# Shaping a minibinder for a bacterial TNase-like protein

The target is a TNase-like domain-containing protein from the bacterial candidate phyla, and the sequence used here may be just one domain of it.

Target sequence: MALAGRASALLLPLALGLDVPPALAARLEGTVVRVVDGDTIHVKVGERVEKVRYIGVNTPEVHHPTKGEEPGGREAACVNRDLVAGRQVRLELDAQTHDRYGRVLAYVWVDGAMINAELVRLGYAQVMTIPPNVRHQALFLRLQREARAAERGLWGRAPALTEGRACK

Starting minibinder, 74 residues: MEEEFIFYGGNLEDEFLAQAPDPDGYEEDENHRIYIYNLGEDLYLVFEVEEDEDGEKFYRLRFLTREQLEEFLE

Structure prediction before any mutation:
């Protein structure tokens, strides 16, 4: 349970002294056990497996009912997997910690690099700002402008021509 | 300052609604839905869903001032 504060404002009296204590820090780290697509992973945190949705970004889907996958979905999933598969991650929460489906909403960090931001910088995710989780929105917008201007990833050439991905 | 992002395909509306709170404003016409969020400090997020004749969805995300929002809604 992520308690990133603002959505839990009415819980502050009850949770006083629980503002990111050492025990909560343990619930903010884990190991990636599955990469679902370009913006969704499963992370084992303690004994639980959490479904984690990246805040502020969206990638093309890898599963499309009529055409298989959206253009670039496999590439985005592949890049995400290359960045996070099997890795220890830290989950930075924002004002709203879970979505309607119970997924953890997080900025995901590997060794000091924010994966949400990396996907945007590489041109494999688009900014999708959703209130109230706007902490890094200005960064993401700047990175998207740069990726688009540099024609990186999905902003550039036809998908088949832009692979630098050795994903397997 | 207005910024527009166009997203293609998929269930982006469902994904957006899964994460988003109830909108502060909502407009709907035939094949066009507009979700409006007040972000504070004279900034509004506008999420727009448009369907074409074949049922394909197109999405736009805009960041508008109040003045720009009023013009957008006219």
């Amino acid at each position: 349970m992520a308690l990133a504060g603002r959505a839990s404002a009415l819980l502050l009296p009850l949770a006083l002294g629980l503002d990111v204590p050492p025990a909560l820090a343990a619930r903010l780290e884990g190991t990636v056990v599955r990469v679902v697509d370009g913006d969704t992973i499963h992370v084992k945190v303690g004994e639980r497996v959490e479904k984690v949705r990246y805040i502020g970004v969206n990638t093309p889907e890898v599963h499309h009912p009529t055409k298989g996958e959206e253009p670039g979905g496999r590439e985005a999933a592949c890049v995400n997997r290359d960045l996070v598969a099997g890795r220890q991650v830290r989950l930075e929460l924002d004002a709203q910690t879970h979505d309607r489906y119970g997924r953890v909403l997080a900025y995901v960090w590997v060794d000091g690099a924010m994966i949400n931001a990396e996907l945007v910088r590489l041109g494999y995710a688009q900014v999708m700002t959703i209130p109230p989780n706007v902490r890094h929105q200005a960064l993401f917008l700047r990175l998207q402008r740069e990726a688009r201007a540099a024609e990186r990833g999905l902003w550039g050439r036809a998908p088949a021509l832009t692979e630098g991905r050795a994903c397997k | 300052m207005e910024e527009e992002f166009i997203f293609y395909g998929g269930n982006l509306e469902d994904e957006f609604l899964a994460q988003a709170p109830d909108p502060d404003g909502y407009e709907e016409d035939e094949n066009h839905r507009i979700y409006i969020y007040n972000l504070g400090e004279d900034l509004y997020l506008v999420f727009e869903v448009e369907e074409d004749e074949d049922g394909e969805k197109f999405y736009r995300l805009r960041f508008l001032t109040r003045e720009q929002l009023e013009e957008f809604l006219e």

The site consists largely of loops. Target M128, I130 and P131 offer a nonpolar surface, while target R53, R103 and R145 supply positive charge. All structures and binding outcomes here are computed rather than measured.

Each variant mutates the best binder so far, called the parent.

## 1. Q19->T and Y37->M

Problem: The binder's helical Q19 hydrogen-bonds through its backbone to target Q96 and rests against target L105 and I130. Its strand residue Y37 lies on target P131. How would Q19->T with Y37->M change the interaction?

Solution: It is predicted to weaken greatly, leaving no reliable bound arrangement. Threonine's poor fit in helices or the lost aromatic ring could be responsible.

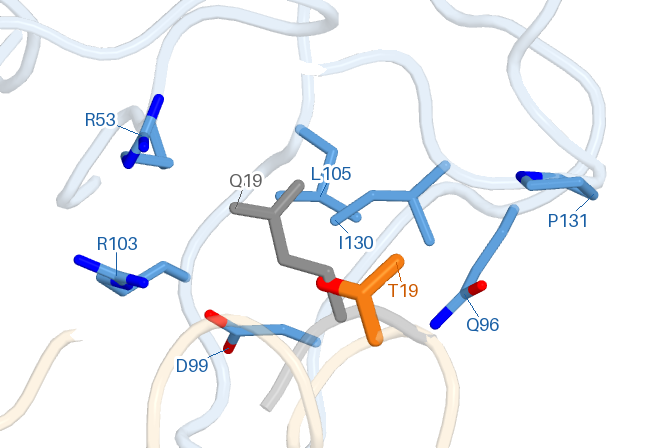
Q19->T near target Q96, L105 and I130, with the old side chain gray, the new one orange and target residues blue. Here and below, any dashes link polar atoms that lie close in one sampled model; only those that persist from model to model count as bonds in the text.

## 2. F5->Q and D22->F

Problem: F5, in the binder's first strand, grazes target Q144, while its loop residue D22 has no lasting contact. Assess whether F5->Q with D22->F damages binding.

Solution: It doesn't; predicted binding improves, and this becomes the parent. Binder Q5 hydrogen-bonds to target Q144, while F22 makes no steady contact. Pairing two amides plausibly helps, though neither mutation is tested alone.

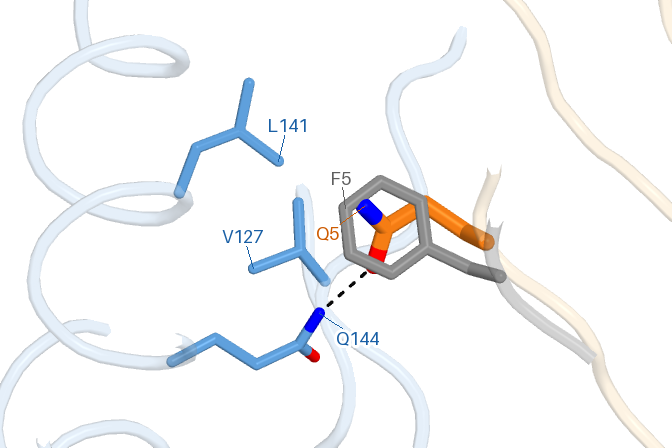
F5->Q beside target V127, L141 and Q144.

## 3. I6->Q and A20->V

Problem: Binder I6, in the first strand, brushes target Q126, and loop residue A20 lightly touches target I130 and P131. True or false: relative to the parent, I6->Q with A20->V would favor binding.

Solution: False; predicted binding falls sharply. The binder cannot be placed with confidence, so no contacts explain the loss. Valine might crowd the loop, or glutamine might support the strand less well.

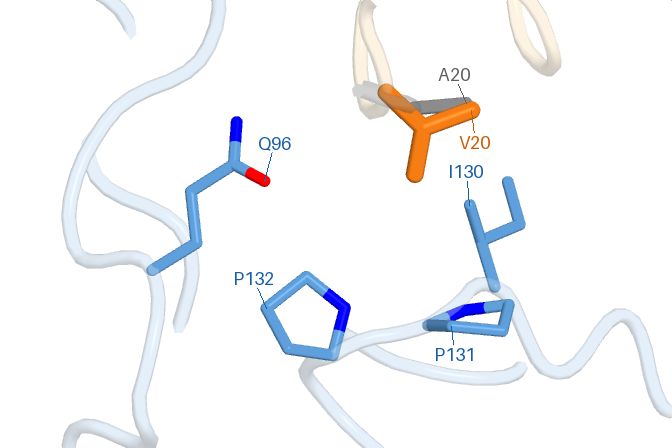
A20->V near target Q96, I130, P131 and P132.

## 4. E15->I

Problem: E15, on the binder's first helix, lies against target R53 and forms salt bridges with it and target R103. Does E15->I do anything to binding at all?

Solution: Yes, it severely weakens predicted binding, and no dependable pose emerges. Isoleucine cannot balance the arginines' charge, which suggests that the salt bridges anchor the helix.

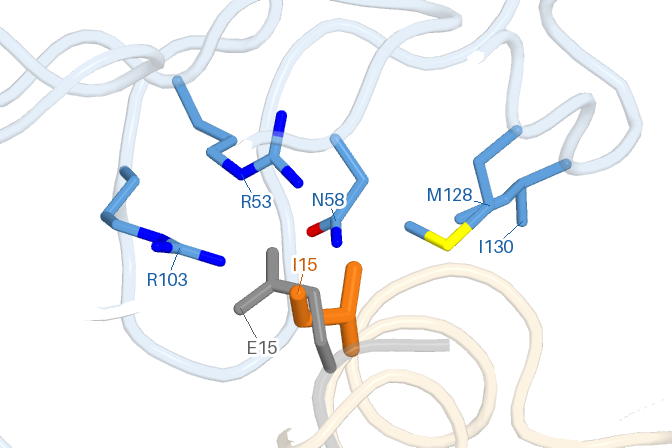
E15->I laid onto the parent's pose, near target R53 and R103.

## 5. A18->L

Problem: The binder's helical A18 shares a backbone-to-backbone hydrogen bond with target R100 and nestles against target Y101. How would A18->L change the interaction?

Solution: It is expected to weaken it. Leucine still meets target Y101, but the backbone bond disappears, probably because the larger side chain prevents a close approach.

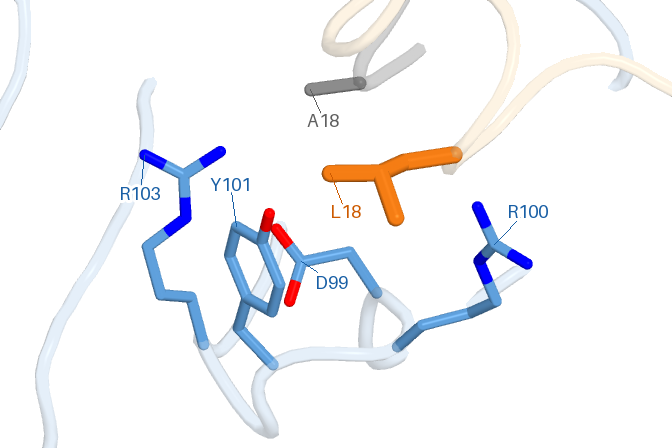
A18->L beside target R100 and Y101.

## 6. D14->E and Q19->V

Problem: On the binder's first helix, D14 has no steady partner, while Q19 engages target Q96, L105 and I130. Assess whether D14->E with Q19->V damages binding.

Solution: It does; modelled binding suffers. Yet binder E14 gains a hydrogen bond and packing with target Y101, and V19 keeps glutamine's partners. Packing on target P131 shifts from binder P21 to F16 and A20. These contacts don't explain the decline, though valine, like threonine, is beta-branched and may strain the helix.

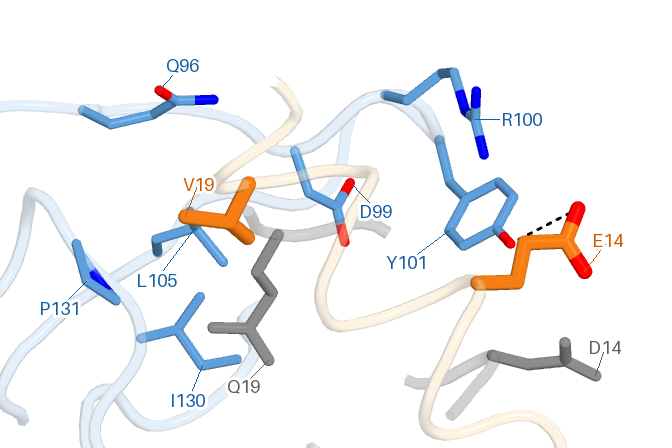
Q19->V and D14->E with target Q96, Y101, L105 and I130.

## 7. P21->S

Problem: Binder P21 sits in a loop against target P131. True or false: relative to the parent, P21->S would favor binding.

Solution: True; predicted binding improves greatly, and the mutation is carried forward. Binder S21 forms a backbone-to-backbone hydrogen bond with target P131. Serine has the backbone NH that proline lacks, which likely explains the gain.

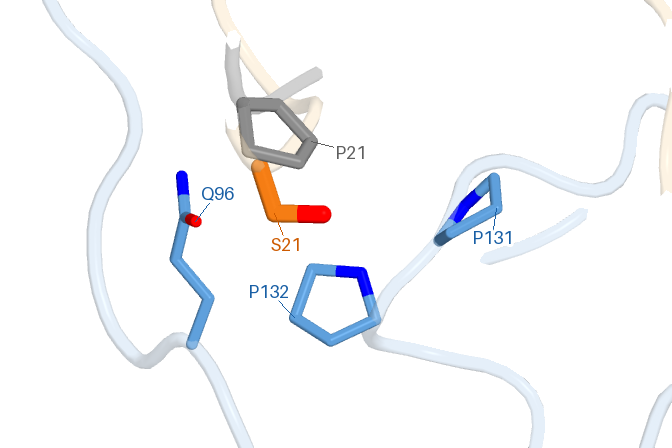
P21->S near target Q96, P131 and P132.

## 8. Q5->T, Y8->T, G10->E and L61->A

Problem: In the binder's strands, Q5 hydrogen-bonds to target Q144 and the V127 backbone, and L61 leans on target M128. In a binder loop, Y8 skims target E70, to which G10 makes a backbone hydrogen bond. Do Q5->T, Y8->T, G10->E and L61->A together affect binding at all?

Solution: Yes, they weaken it in the prediction. Binder T5 keeps only the bond to target Q144, T8 still skims target E70, E10 trades its bond for packing on target H64, and A61 loses contact. Shorter side chains at 5 and 61 may fall short of their partners, but the effects cannot be separated.

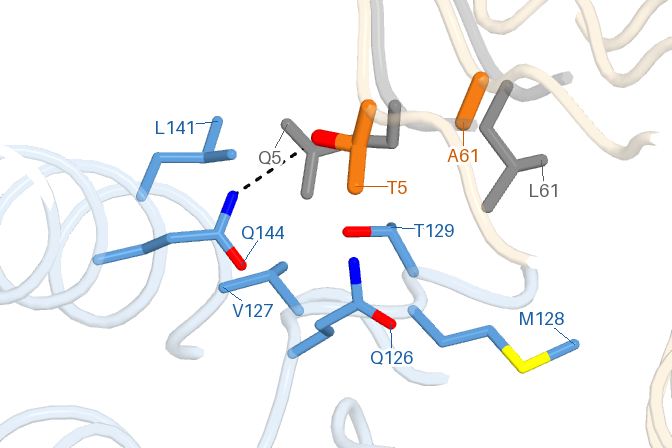
Q5->T and L61->A with target V127, M128 and Q144.

## 9. Y26->F and L61->Q

Problem: Binder Y26, in the second strand, has no stable target contact, while L61, in the fifth, meets target M128. How would Y26->F with L61->Q change the interaction?

Solution: The computed interaction weakens. Binder F26 remains unengaged, Q61 moves onto target T129 and bonds to its backbone, and Q5 loses its bond to target V127. The new polar contact may be a poor substitute for leucine against methionine.

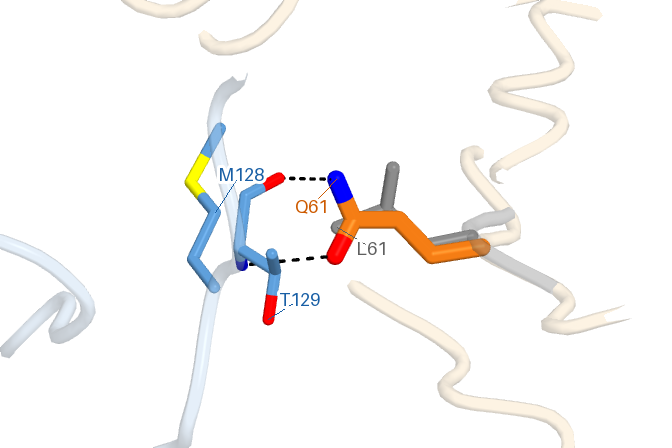
L61->Q beside target M128 and T129.

## 10. E3->L, F7->Y, D14->G and L17->M

Problem: On the binder's first strand, E3 forms a salt bridge with target R145, and F7 covers target Q126 and M128. On its first helix, D14 grazes target Y101, and L17's backbone bonds to target R100. Assess whether combining E3->L, F7->Y, D14->G and L17->M damages binding.

Solution: It does; predicted binding suffers badly, with no trustworthy pose. Removing a salt bridge and putting flexible glycine in a helix are both plausible causes, but no single mutation can be blamed.

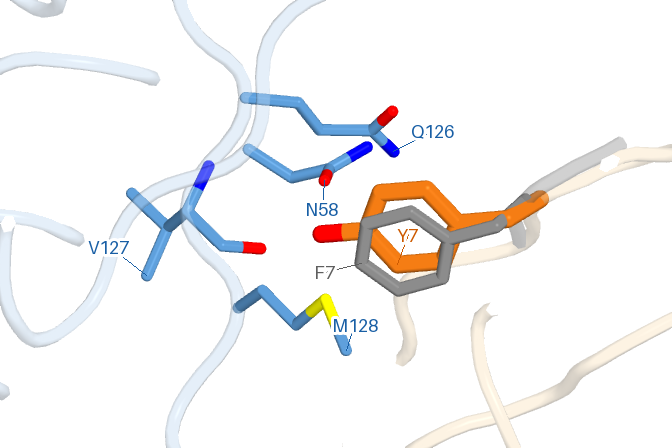
F7->Y laid onto the parent's pose, near target N58, Q126 and M128.

## 11. L43->E

Problem: L43, in the binder's fourth strand, makes no persistent target contact. True or false: relative to the parent, L43->E would favor binding.

Solution: False; predicted binding is about the same, and the parent stays. Binder E43 just reaches target Q137, while binder L17 loses its backbone bond to target R100. Position 43 seems too peripheral to matter much.

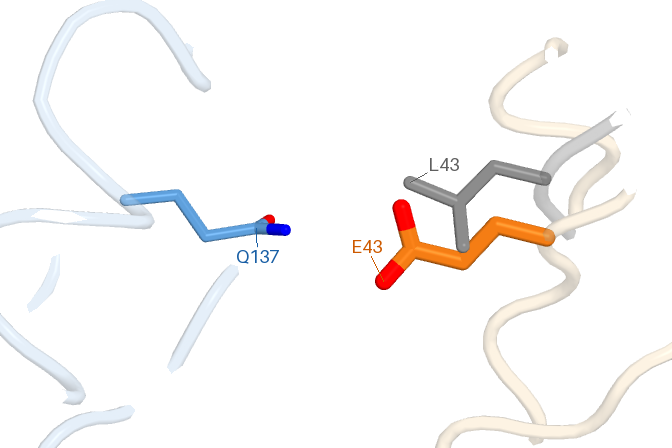
L43->E near target Q137.

## 12. F7->H and L12->N

Problem: The binder's strand residue F7 and helix residue L12 both rest on target M128, with F7 also meeting target Q126. Does F7->H with L12->N do anything to binding?

Solution: Yes, it weakens modelled binding. Binder H7 only brushes target Q126, while N12 stays on target M128 and hydrogen-bonds to target N58. Binder I6 loses its backbone bond to target Q126, binder E56 loses its salt bridge with target K67, and binder E15 nears the like-charged target D99. Polar replacements around the methionine may unsettle the wider interface.

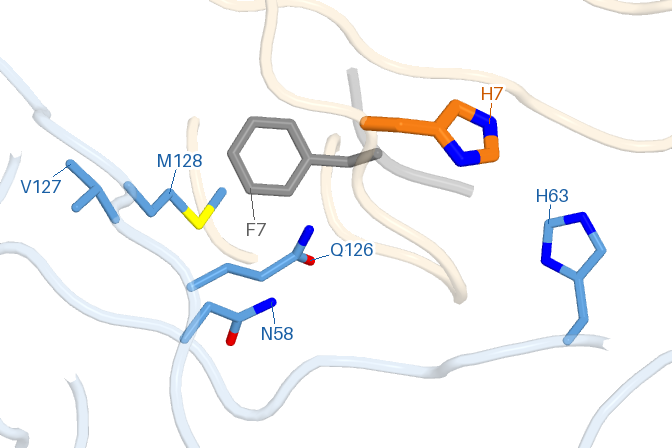
F7->H with target N58, Q126 and M128.

## 13. F22->P, I36->V, L43->E and F63->L

Problem: The binder's loop residue F22 and strand residues I36 and L43 lack steady contacts. Its fifth-strand F63 presses against target T129, Q137 and L141. How would F22->P, I36->V, L43->E and F63->L change the interaction?

Solution: They are predicted to strengthen it, and all four are kept. Binder P22 and V36 remain unengaged, E43 and L63 graze target Q137, and L63 also grazes target L141. Binder L17 loses its bond to target R100. The contacts don't account for the gain, though L43->E was neutral alone, which points toward the other mutations or their combination.

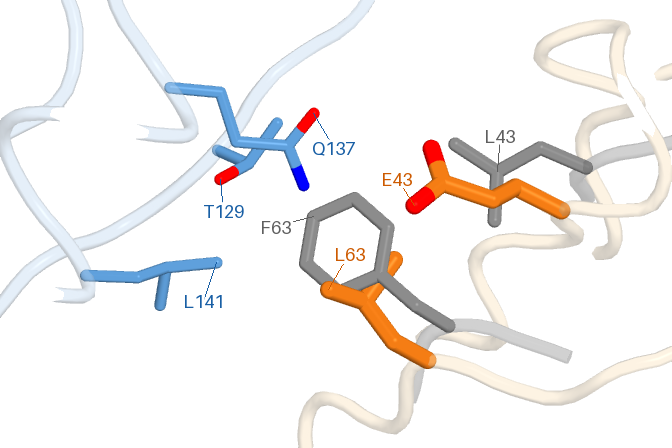
F63->L and L43->E with target T129, Q137 and L141.

## 14. L12->I

Problem: In this parent, helical L12 only lightly touches target N58 and M128. Assess whether L12->I damages binding.

Solution: It doesn't; predicted binding is stable, and the parent is retained. Binder I12 settles against target M128 and binder L63 against target Q137, while Q5 loses its bond to target V127. A similar nonpolar side chain apparently serves about equally well.

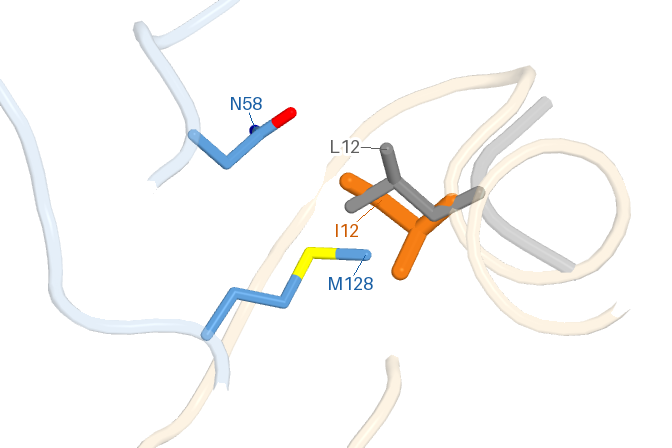
L12->I beside target N58 and M128.

## 15. G10->Y and A20->V

Problem: In the binder's loops, G10 makes a backbone hydrogen bond to target E70, and A20 skims target Q96, I130 and P131. True or false: relative to the parent, G10->Y with A20->V would favor binding.

Solution: False; it is expected to disfavor binding strongly, and no convincing pose remains. Both loops may need small residues. That fits variants 3 and 8, although neither position is mutated alone.

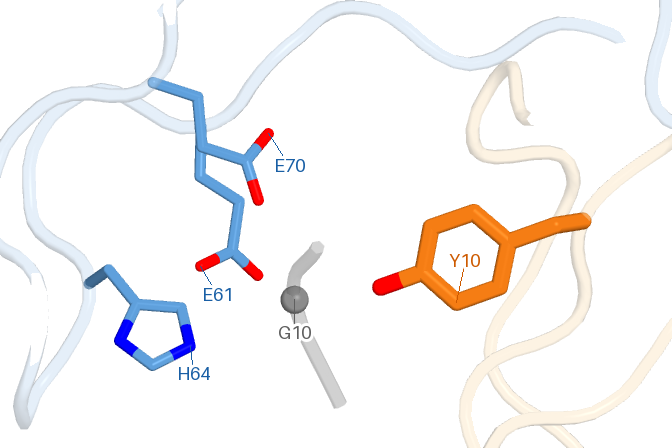
G10->Y laid onto the parent's pose, near target E61, H64 and E70.

## The resulting design

Variant 13 is the best overall, with far better predicted binding than the start and a confidently modelled interface. Its net mutations are F5->Q, P21->S, D22->P, I36->V, L43->E and F63->L.

Final sequence: MEEEQIFYGGNLEDEFLAQASPPDGYEEDENHRIYVYNLGEDEYLVFEVEEDEDGEKFYRLRLLTREQLEEFLE

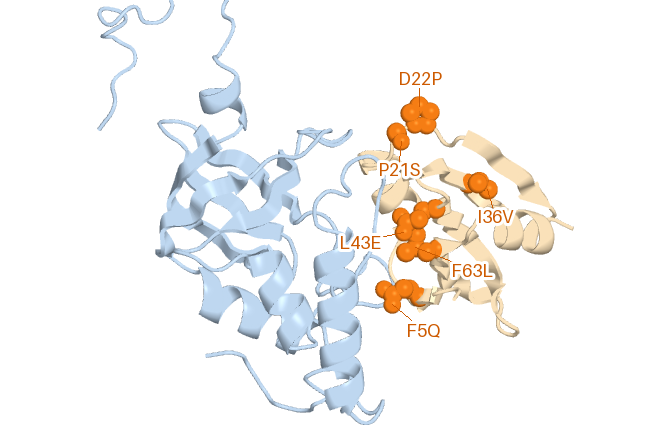
The final complex, with the target pale blue, the binder pale orange and side chains that differ from the start as orange spheres.

## What this target wants

The clearest lessons come from single mutations. The predictions favor an acidic residue at binder position 15, facing target R53 and R103. They also favor a small residue at 18, allowing a backbone bond to target R100, and a residue such as serine at 21, offering a backbone NH to target P131.

Combined mutations give more tentative guidance. Around target M128, the predictions favor nonpolar side chains: binder F7, L61 and either leucine or isoleucine at 12. Binder F16, Y37, L39 and L45 extend that packing through target P131. Glutamine suits binder position 5, bonding to target V127 and Q144, and position 19, lying on target L105 and I130. Acidic binder E3 and E56 pair with target R145 and K67.

The predictions argue against removing the charge at binder position 15 or adding bulk at 18. Less certainly, they discourage larger residues at 10 and 20, beta-branching at 19, and small or polar replacements beside target M128.